# Reading a minibinder's interface with a retroviral RNase H domain

A patch of helices, bordered by loops, forms the surface this binder covers on the RNase H type-1 domain of the Mason-Pfizer monkey virus Gag-Pro-Pol polyprotein. Aromatic and aliphatic side chains fill its middle, while polar groups line its edges.

The target sequence: LNNALLVFTDGSSTGMAAYTLTDTTIKFQTNLNSAQLVELQALIAVLSAFPNQPLNIYTDSAYLAHSIPLLETVAQIKHISETAKLFLQCQQLIYNRSIPFYIGHVRAHSGLPGPIAQGNQRADLATKIVAS

The starting binder, 73 residues long: QTPAEERRASAKTIDEANEFLMTGLEQLLRRLRVALANNSSKKERKRIRAAMRRARRAMADAARLHREGMDGL

Here is the predicted structure of the unmutated complex.
Amino acid sequence: LNNALLVFTDGSSTGMAAYTLTDTTIKFQTNLNSAQLVELQALIAVLSAFPNQPLNIYTDSAYLAHSIPLLETVAQIKHISETAKLFLQCQQLIYNRSIPFYIGHVRAHSGLPGPIAQGNQRADLATKIVAS
Amino acid sequence: QTPAEERRASAKTIDEANEFLMTGLEQLLRRLRVALANNSSKKERKRIRAAMRRARRAMADAARLHREGMDGL
Repeated sequence: LNNALLVFTDGSSTGMAAYTLTDTTIKFQTNLNSAQLVELQALIAVLSAFPNQPLNIYTDSAYLAHSIPLLETVAQIKHISETAKLFLQCQQLIYNRSIPFYIGHVRAHSGLPGPIAQGNQRADLATKIVAS
Repeated sequence: QTPAEERRASAKTIDEANEFLMTGLEQLLRRLRVALANNSSKKERKRIRAAMRRARRAMADAARLHREGMDGL
């Protein structure tokens, strides 16, 4: 999207979620034990924080990058799994937006120069800060 | 978490996500089939069939994404 806020998400299997805007990284701990699910929590946080701004969101999860857009198509269902709860939250946030967003995939740790690759690296590093 | 535990947690996440997507798409297709059966307008039936094609394509995409996600673990 043109004139959209550029955001990079990441999540670690230790439960740390993060998203990065230009020079600012927001991180927070979750109780989730799947890196995929932690990254989904980071995406939910981005959508919650910027409901009225166009977004270009990048994740190193190919699965999330390609599955999240399908939420615009599926019927809302009642489900109780942890993943279904987060997908439902994400779907509701997407349905409530009047402003478009884009989500795309970037390879983690590519080492290539450029703002997209470097932004993902910063978000990824934030989720992996050594605890000791 | 060990790498094996991480792979199991990711696999569970991808399985549950696929179940969510497929259940939602199956429900959409059921609703579209009813709408198609109840509509005599040629123009509206054409629109419903197009929506059904998009939903079936989304189901194929979800299945592919599920396989690719599992293979990448």

The binder's first helix lies across the patch, setting A17, F20 and L21 against hydrophobic target residues around F87. Its second helix adds L65, which touches target Y63, H66 and S67.

All structures and binding effects here are computed, and it would take experiments to confirm them. Each variant is built from and compared with the incumbent, the best design so far. Changes are always to the binder, and target residues are labelled as such.

## 1. A17M

The predicted effect of A17M, in the first helix, is negative. Alanine fits against target Y63 and F87, and methionine extends to target L64 and T83 as well. Other contacts form, but G24 loses its backbone hydrogen bond to target A75, and E16 leaves target S81. The longer side chain may push the helix out of position, so alanine stays.

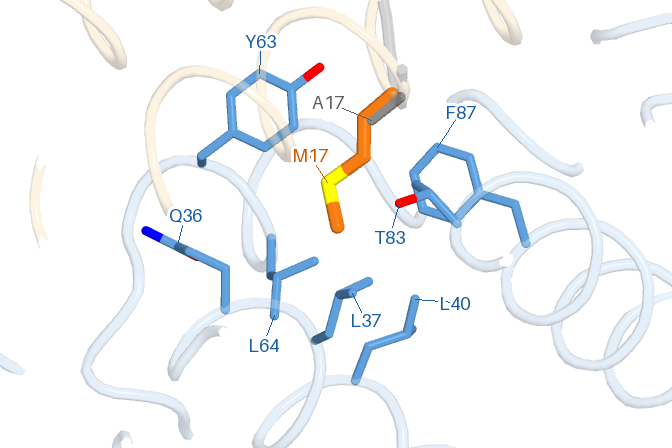
A17M beside target Y63, L64, T83 and F87, with the old side chain gray, the new one orange and target residues blue. Dashes in these pictures mark polar contacts in a single prediction; the text follows the consensus of the predictions, so the two can differ.

## 2. A9K

Earlier in the same helix, A9K has a neutral predicted effect and is not kept. Alanine rests on target S34, whereas lysine rests on target N33. This looks like an even exchange at a polar edge, with no salt bridge for the new charge.

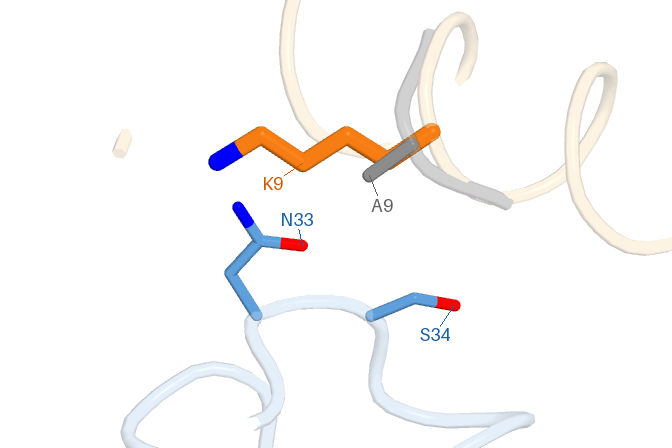
A9K with target N33 and S34.

## 3. Q27K

For Q27K the predicted effect is positive, and this variant becomes the incumbent. Both side chains lie against target A75 from the far end of the first helix, but lysine adds a hydrogen bond to the backbone of target Q76. Loops often expose carbonyl oxygens, and reaching one with a flexible, charged donor plausibly explains the gain.

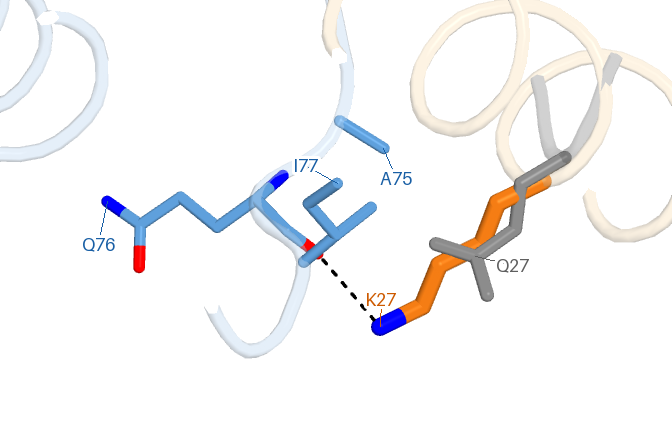
Q27K alongside target A75, Q76 and I77.

## 4. S10H

S10H makes little predicted difference, so serine remains. This first-helix serine only grazes target S34 and Q36. Histidine settles against target Q36, and E19 gains a hydrogen bond to target H79, but L25 loses contact with target T73. The gains and loss may cancel.

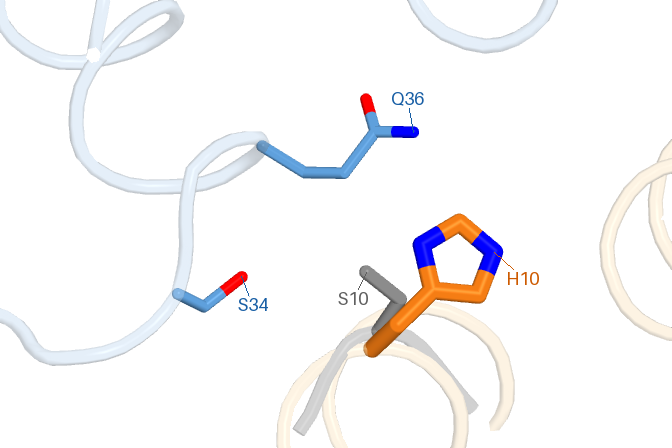
S10H near target S34 and Q36.

## 5. I14Q

With I14Q, the predicted effect is negative and the incumbent stands. Isoleucine leans from the first helix onto target Y63. Glutamine keeps that contact and also reaches target Q36, but its polar amide is probably a poorer partner for an aromatic ring and costs more to remove from water.

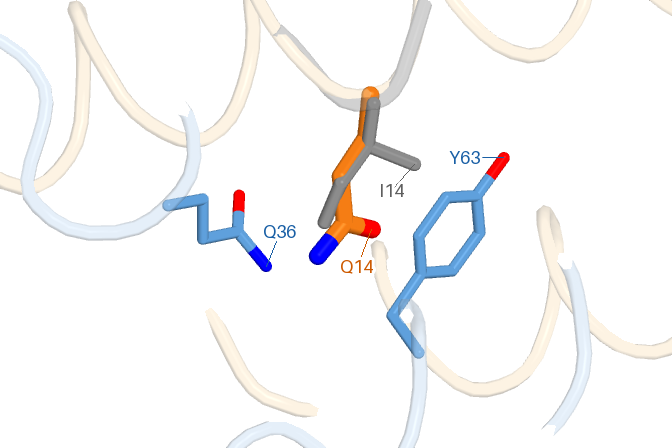
I14Q next to target Q36 and Y63.

## 6. Q1N

At the binder's N-terminus, Q1N is predicted to be neutral and is set aside. Glutamine hydrogen-bonds to the backbone of target N33, while the shorter asparagine only brushes target S13 and N33. A bond from a potentially mobile chain end seems to be worth little.

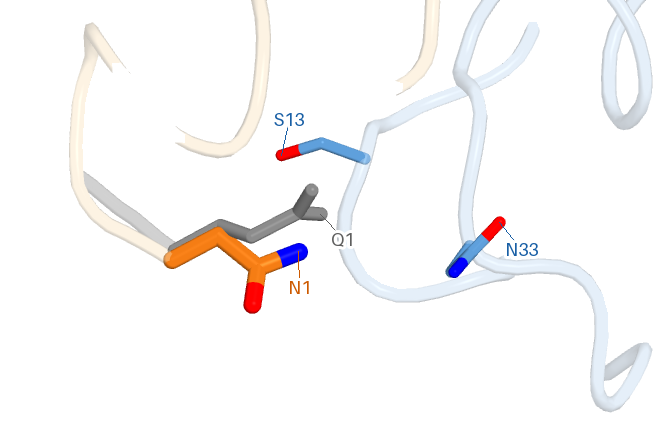
Q1N with target S13 and N33.

## 7. L28Y

L28Y leaves predicted binding essentially unchanged, and leucine stays. Late in the first helix, either side chain sits against target T73. The larger ring finds no new partner, and its hydroxyl makes no hydrogen bond to the target.

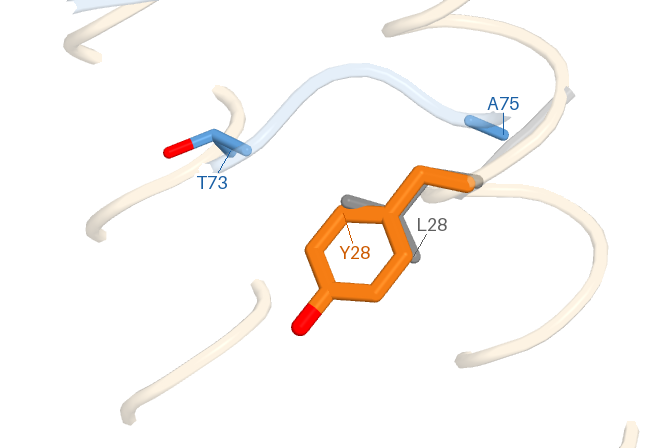
L28Y beside target T73 and A75.

## 8. E6Q and A62I

Together, E6Q in the first helix and A62I in the second have a negative predicted effect, and neither is kept. Glutamine gives up glutamate's hydrogen bond to target S13. Isoleucine presses on target L70, which alanine hardly reaches, while L21 loses its own contact there. A9 and I14 also part from target S34 and Y63, respectively. The lost bond, crowding or both could be responsible.

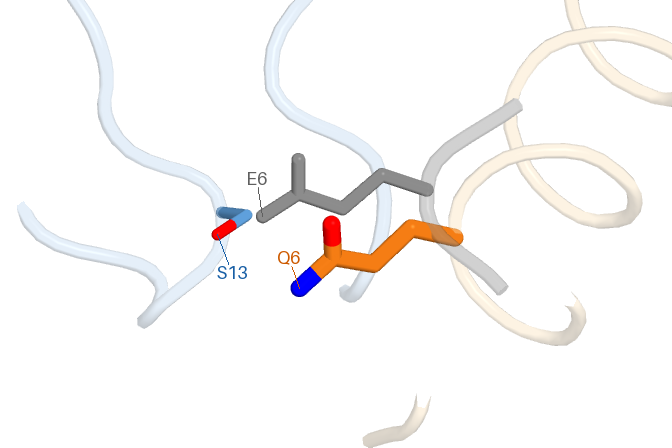
E6Q near target S13.

## 9. I14Y

The predicted effect of I14Y is positive, making this the new incumbent. Tyrosine preserves isoleucine's contact with target Y63, and also lies against target Q36 and hydrogen-bonds to it. Bonds appear from S10 to target Q36 and from Q1 to the backbone of target S13. Unlike glutamine, tyrosine offers a broad ring as well as a polar tip, which seems to suit this mixed surface.

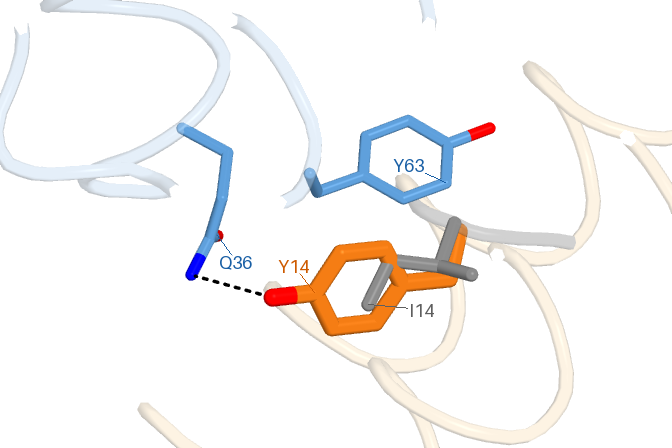
I14Y with target Q36 and Y63.

## 10. L28R

L28R has a slightly positive predicted effect and is carried forward. Arginine lies against target T73 as leucine does, and adds a hydrogen bond to that residue's backbone. Neither leucine nor tyrosine makes this bond, so it is a likely source of the small gain.

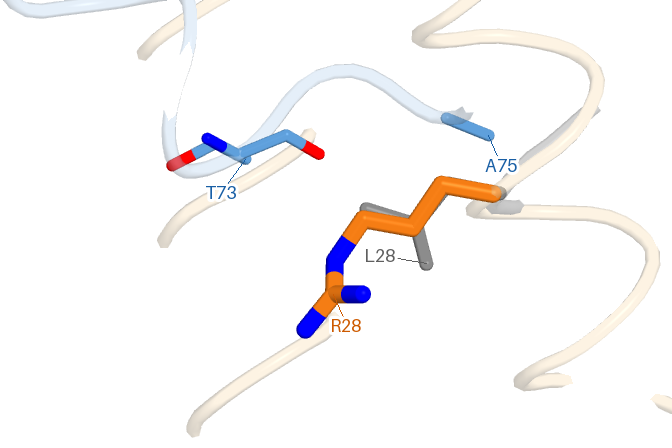
L28R alongside target T73 and A75.

## 11. A9I

The prediction for A9I is neutral, so alanine remains. Both residues touch target N33 and S34. Extra hydrocarbon apparently has little to offer these polar loop residues.

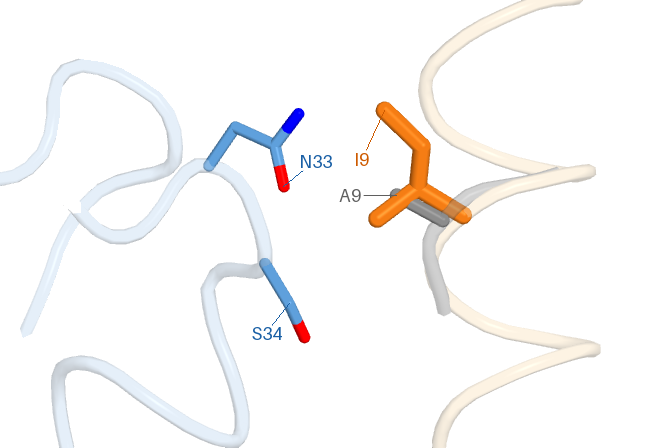
A9I beside target N33 and S34.

## 12. L25V

Shortening a first-helix side chain with L25V has no clear predicted effect, and the incumbent holds. Leucine touches target T73 and V74, whereas valine only skims the latter. R28 also stops resting on target T73, but A58 now meets it and L21 meets target L70, which may compensate.

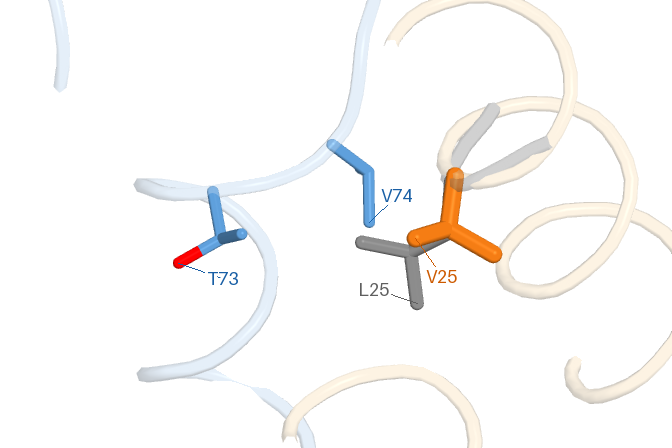
L25V near target T73 and V74.

## 13. R54Y

On the second helix, R54Y comes out neutral in the prediction and is not adopted. Arginine has no consistent target partner, while tyrosine reaches target T73. That gain may be offset as R28 loses its bond to the same residue's backbone and Q1 loses its hydrogen bonds.

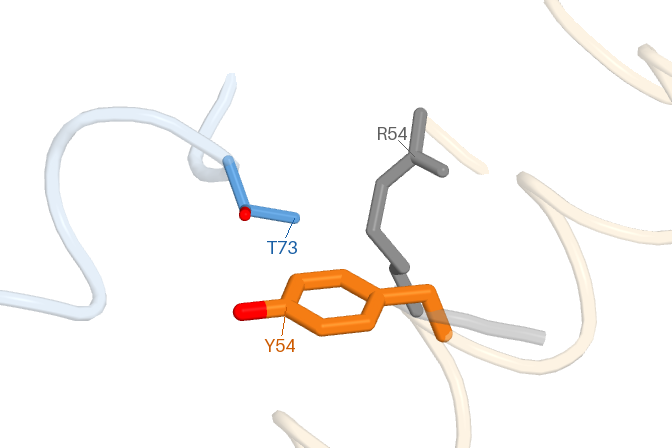
R54Y with target T73.

## 14. Y14I

The reversal Y14I has a negative predicted effect, so tyrosine stays. Isoleucine still touches target Q36 and Y63, but the bond from S10 to target Q36 disappears, along with contacts from Q1 and A9. Tyrosine's own hydrogen bond is absent from the incumbent's model in this comparison, suggesting that its value also lies in its shape and its support of neighbours.

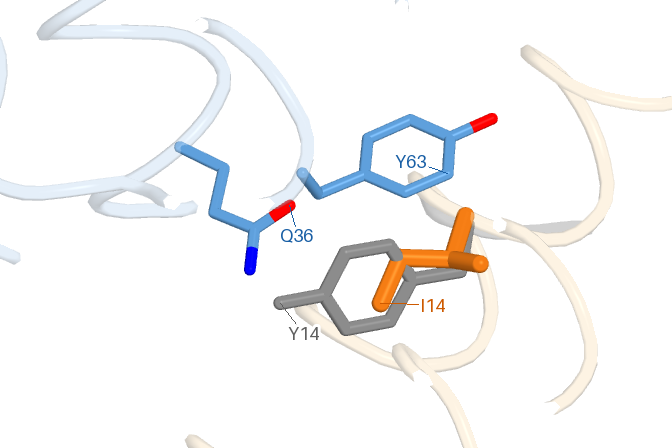
Y14I next to target Q36 and Y63.

## 15. F20L

In the middle of the first helix, F20L has a neutral predicted effect and is not retained. Phenylalanine nestles among target L71, I77, A84, F87 and L88. Leucine trades target L71 for H79 and keeps the rest, although E6 lets go of target S13. The pocket appears to accept a sizeable hydrophobic side chain without requiring a ring.

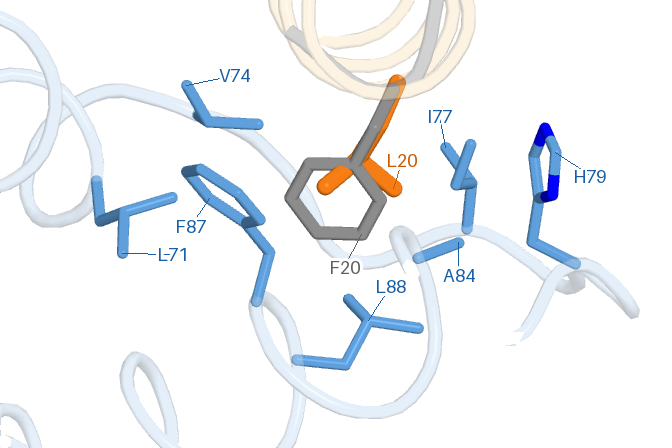
F20L among target L71, I77, H79, A84, F87 and L88.

## 16. G24W

For G24W, the predicted effect is strongly negative, and glycine stays. Glycine brings the first helix close enough for a backbone-to-backbone hydrogen bond with target A75. Tryptophan loses that bond, though it touches target E72, T73 and A75 and bonds to the backbone of target T73. Meanwhile F20 separates from target L71, and T23 from target I77. The bulky ring probably wedges the surfaces apart, at a cost that even a new salt bridge from R28 to target E72 cannot repay.

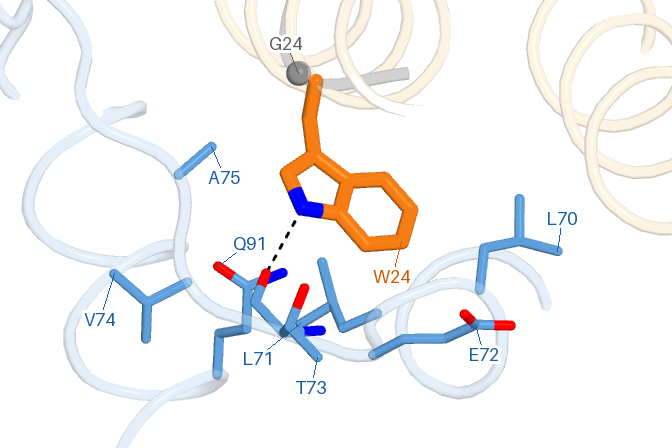
G24W beside target L71, E72, T73, V74 and A75.

## 17. Q1M

Q1M is predicted to have little effect either way, leaving the incumbent in place. Methionine replaces glutamine's hydrogen bonds to the backbones of target S13 and N33 with simple contact against the latter. As with asparagine, those terminal bonds look dispensable.

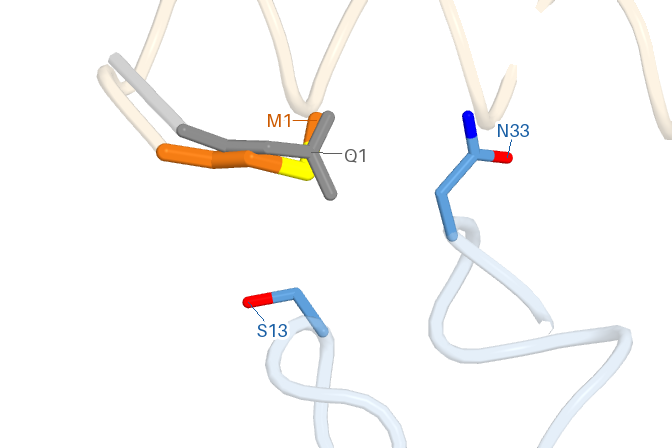
Q1M near target S13 and N33.

## 18. R54K and G69A

Combining R54K and G69A on the second helix gives a slightly positive predicted effect, and both join the incumbent. Neither original residue consistently touches the target. Lysine now forms a salt bridge with target E72, and alanine's methyl group meets target Y63. Alanine also generally stabilizes helices better than glycine. Since the changes arrive together, their shares of the gain are unknown.

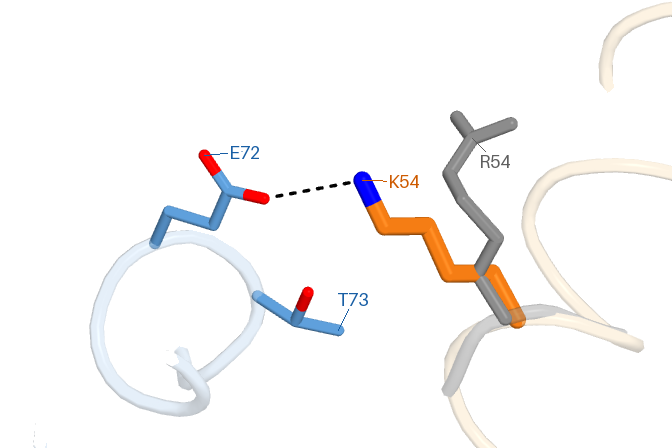
R54K with target E72 and T73.

## 19. A55H

The predicted effect of A55H, also on the second helix, is negative, and it is dropped. Histidine leans on target T73, which alanine scarcely touches. R28 shifts to target V74 and A75, losing its bond to the backbone of target T73, and K54 loses its salt bridge to target E72. The ring seems to crowd out useful neighbours.

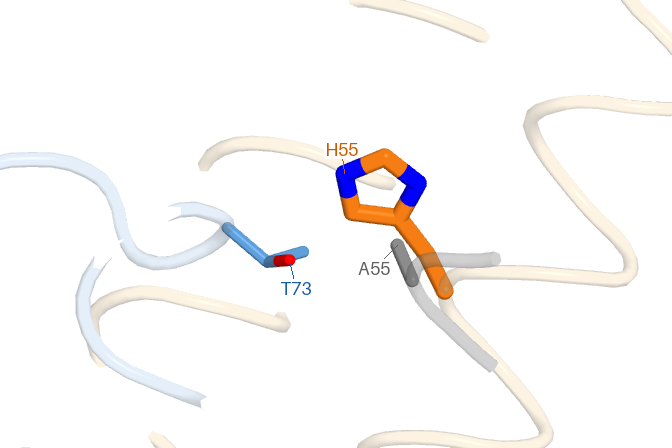
A55H next to target T73.

## What this target wants from a binder

The best design overall is variant 18: QTPAEERRASAKTYDEANEFLMTGLEKRLRRLRVALANNSSKKERKRIRAAMRKARRAMADAARLHREAMDGL

It carries I14Y, Q27K, L28R, R54K and G69A. Their combined predicted effect relative to the start is strongly positive, and the interface is modelled with confidence.

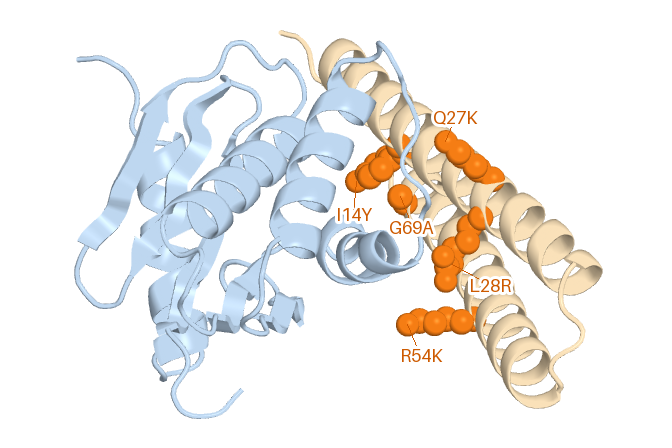
The final complex, with the target pale blue, the binder pale orange and side chains that differ from the start as orange spheres.

The predictions favor a helix that lies close to the target's hydrophobic middle. Phenylalanine or leucine at binder position 20 fills the pocket around target F87, with L21 alongside. Small residues matter too: alanine at 17 fares better than methionine, and glycine at 24 allows a backbone bond to target A75. At 14, tyrosine suits target Q36 and Y63 better than isoleucine or glutamine.

Around that core, the predictions favor long, positively charged donors that reach the target's backbone: lysine at 27 and, more modestly, arginine at 28. K54 and A69 help slightly as a pair. T13 and E16 hydrogen-bond to target S34 and T83, respectively, though no variant tests them, while positions 1, 9, 10 and 25 tolerate the changes tried.

The main thing to avoid is bulk where the fit is already close, above all at 24, but also at 17 and 55. In each case, the larger side chain gains contacts of its own while existing hydrogen bonds are lost, and predicted binding suffers.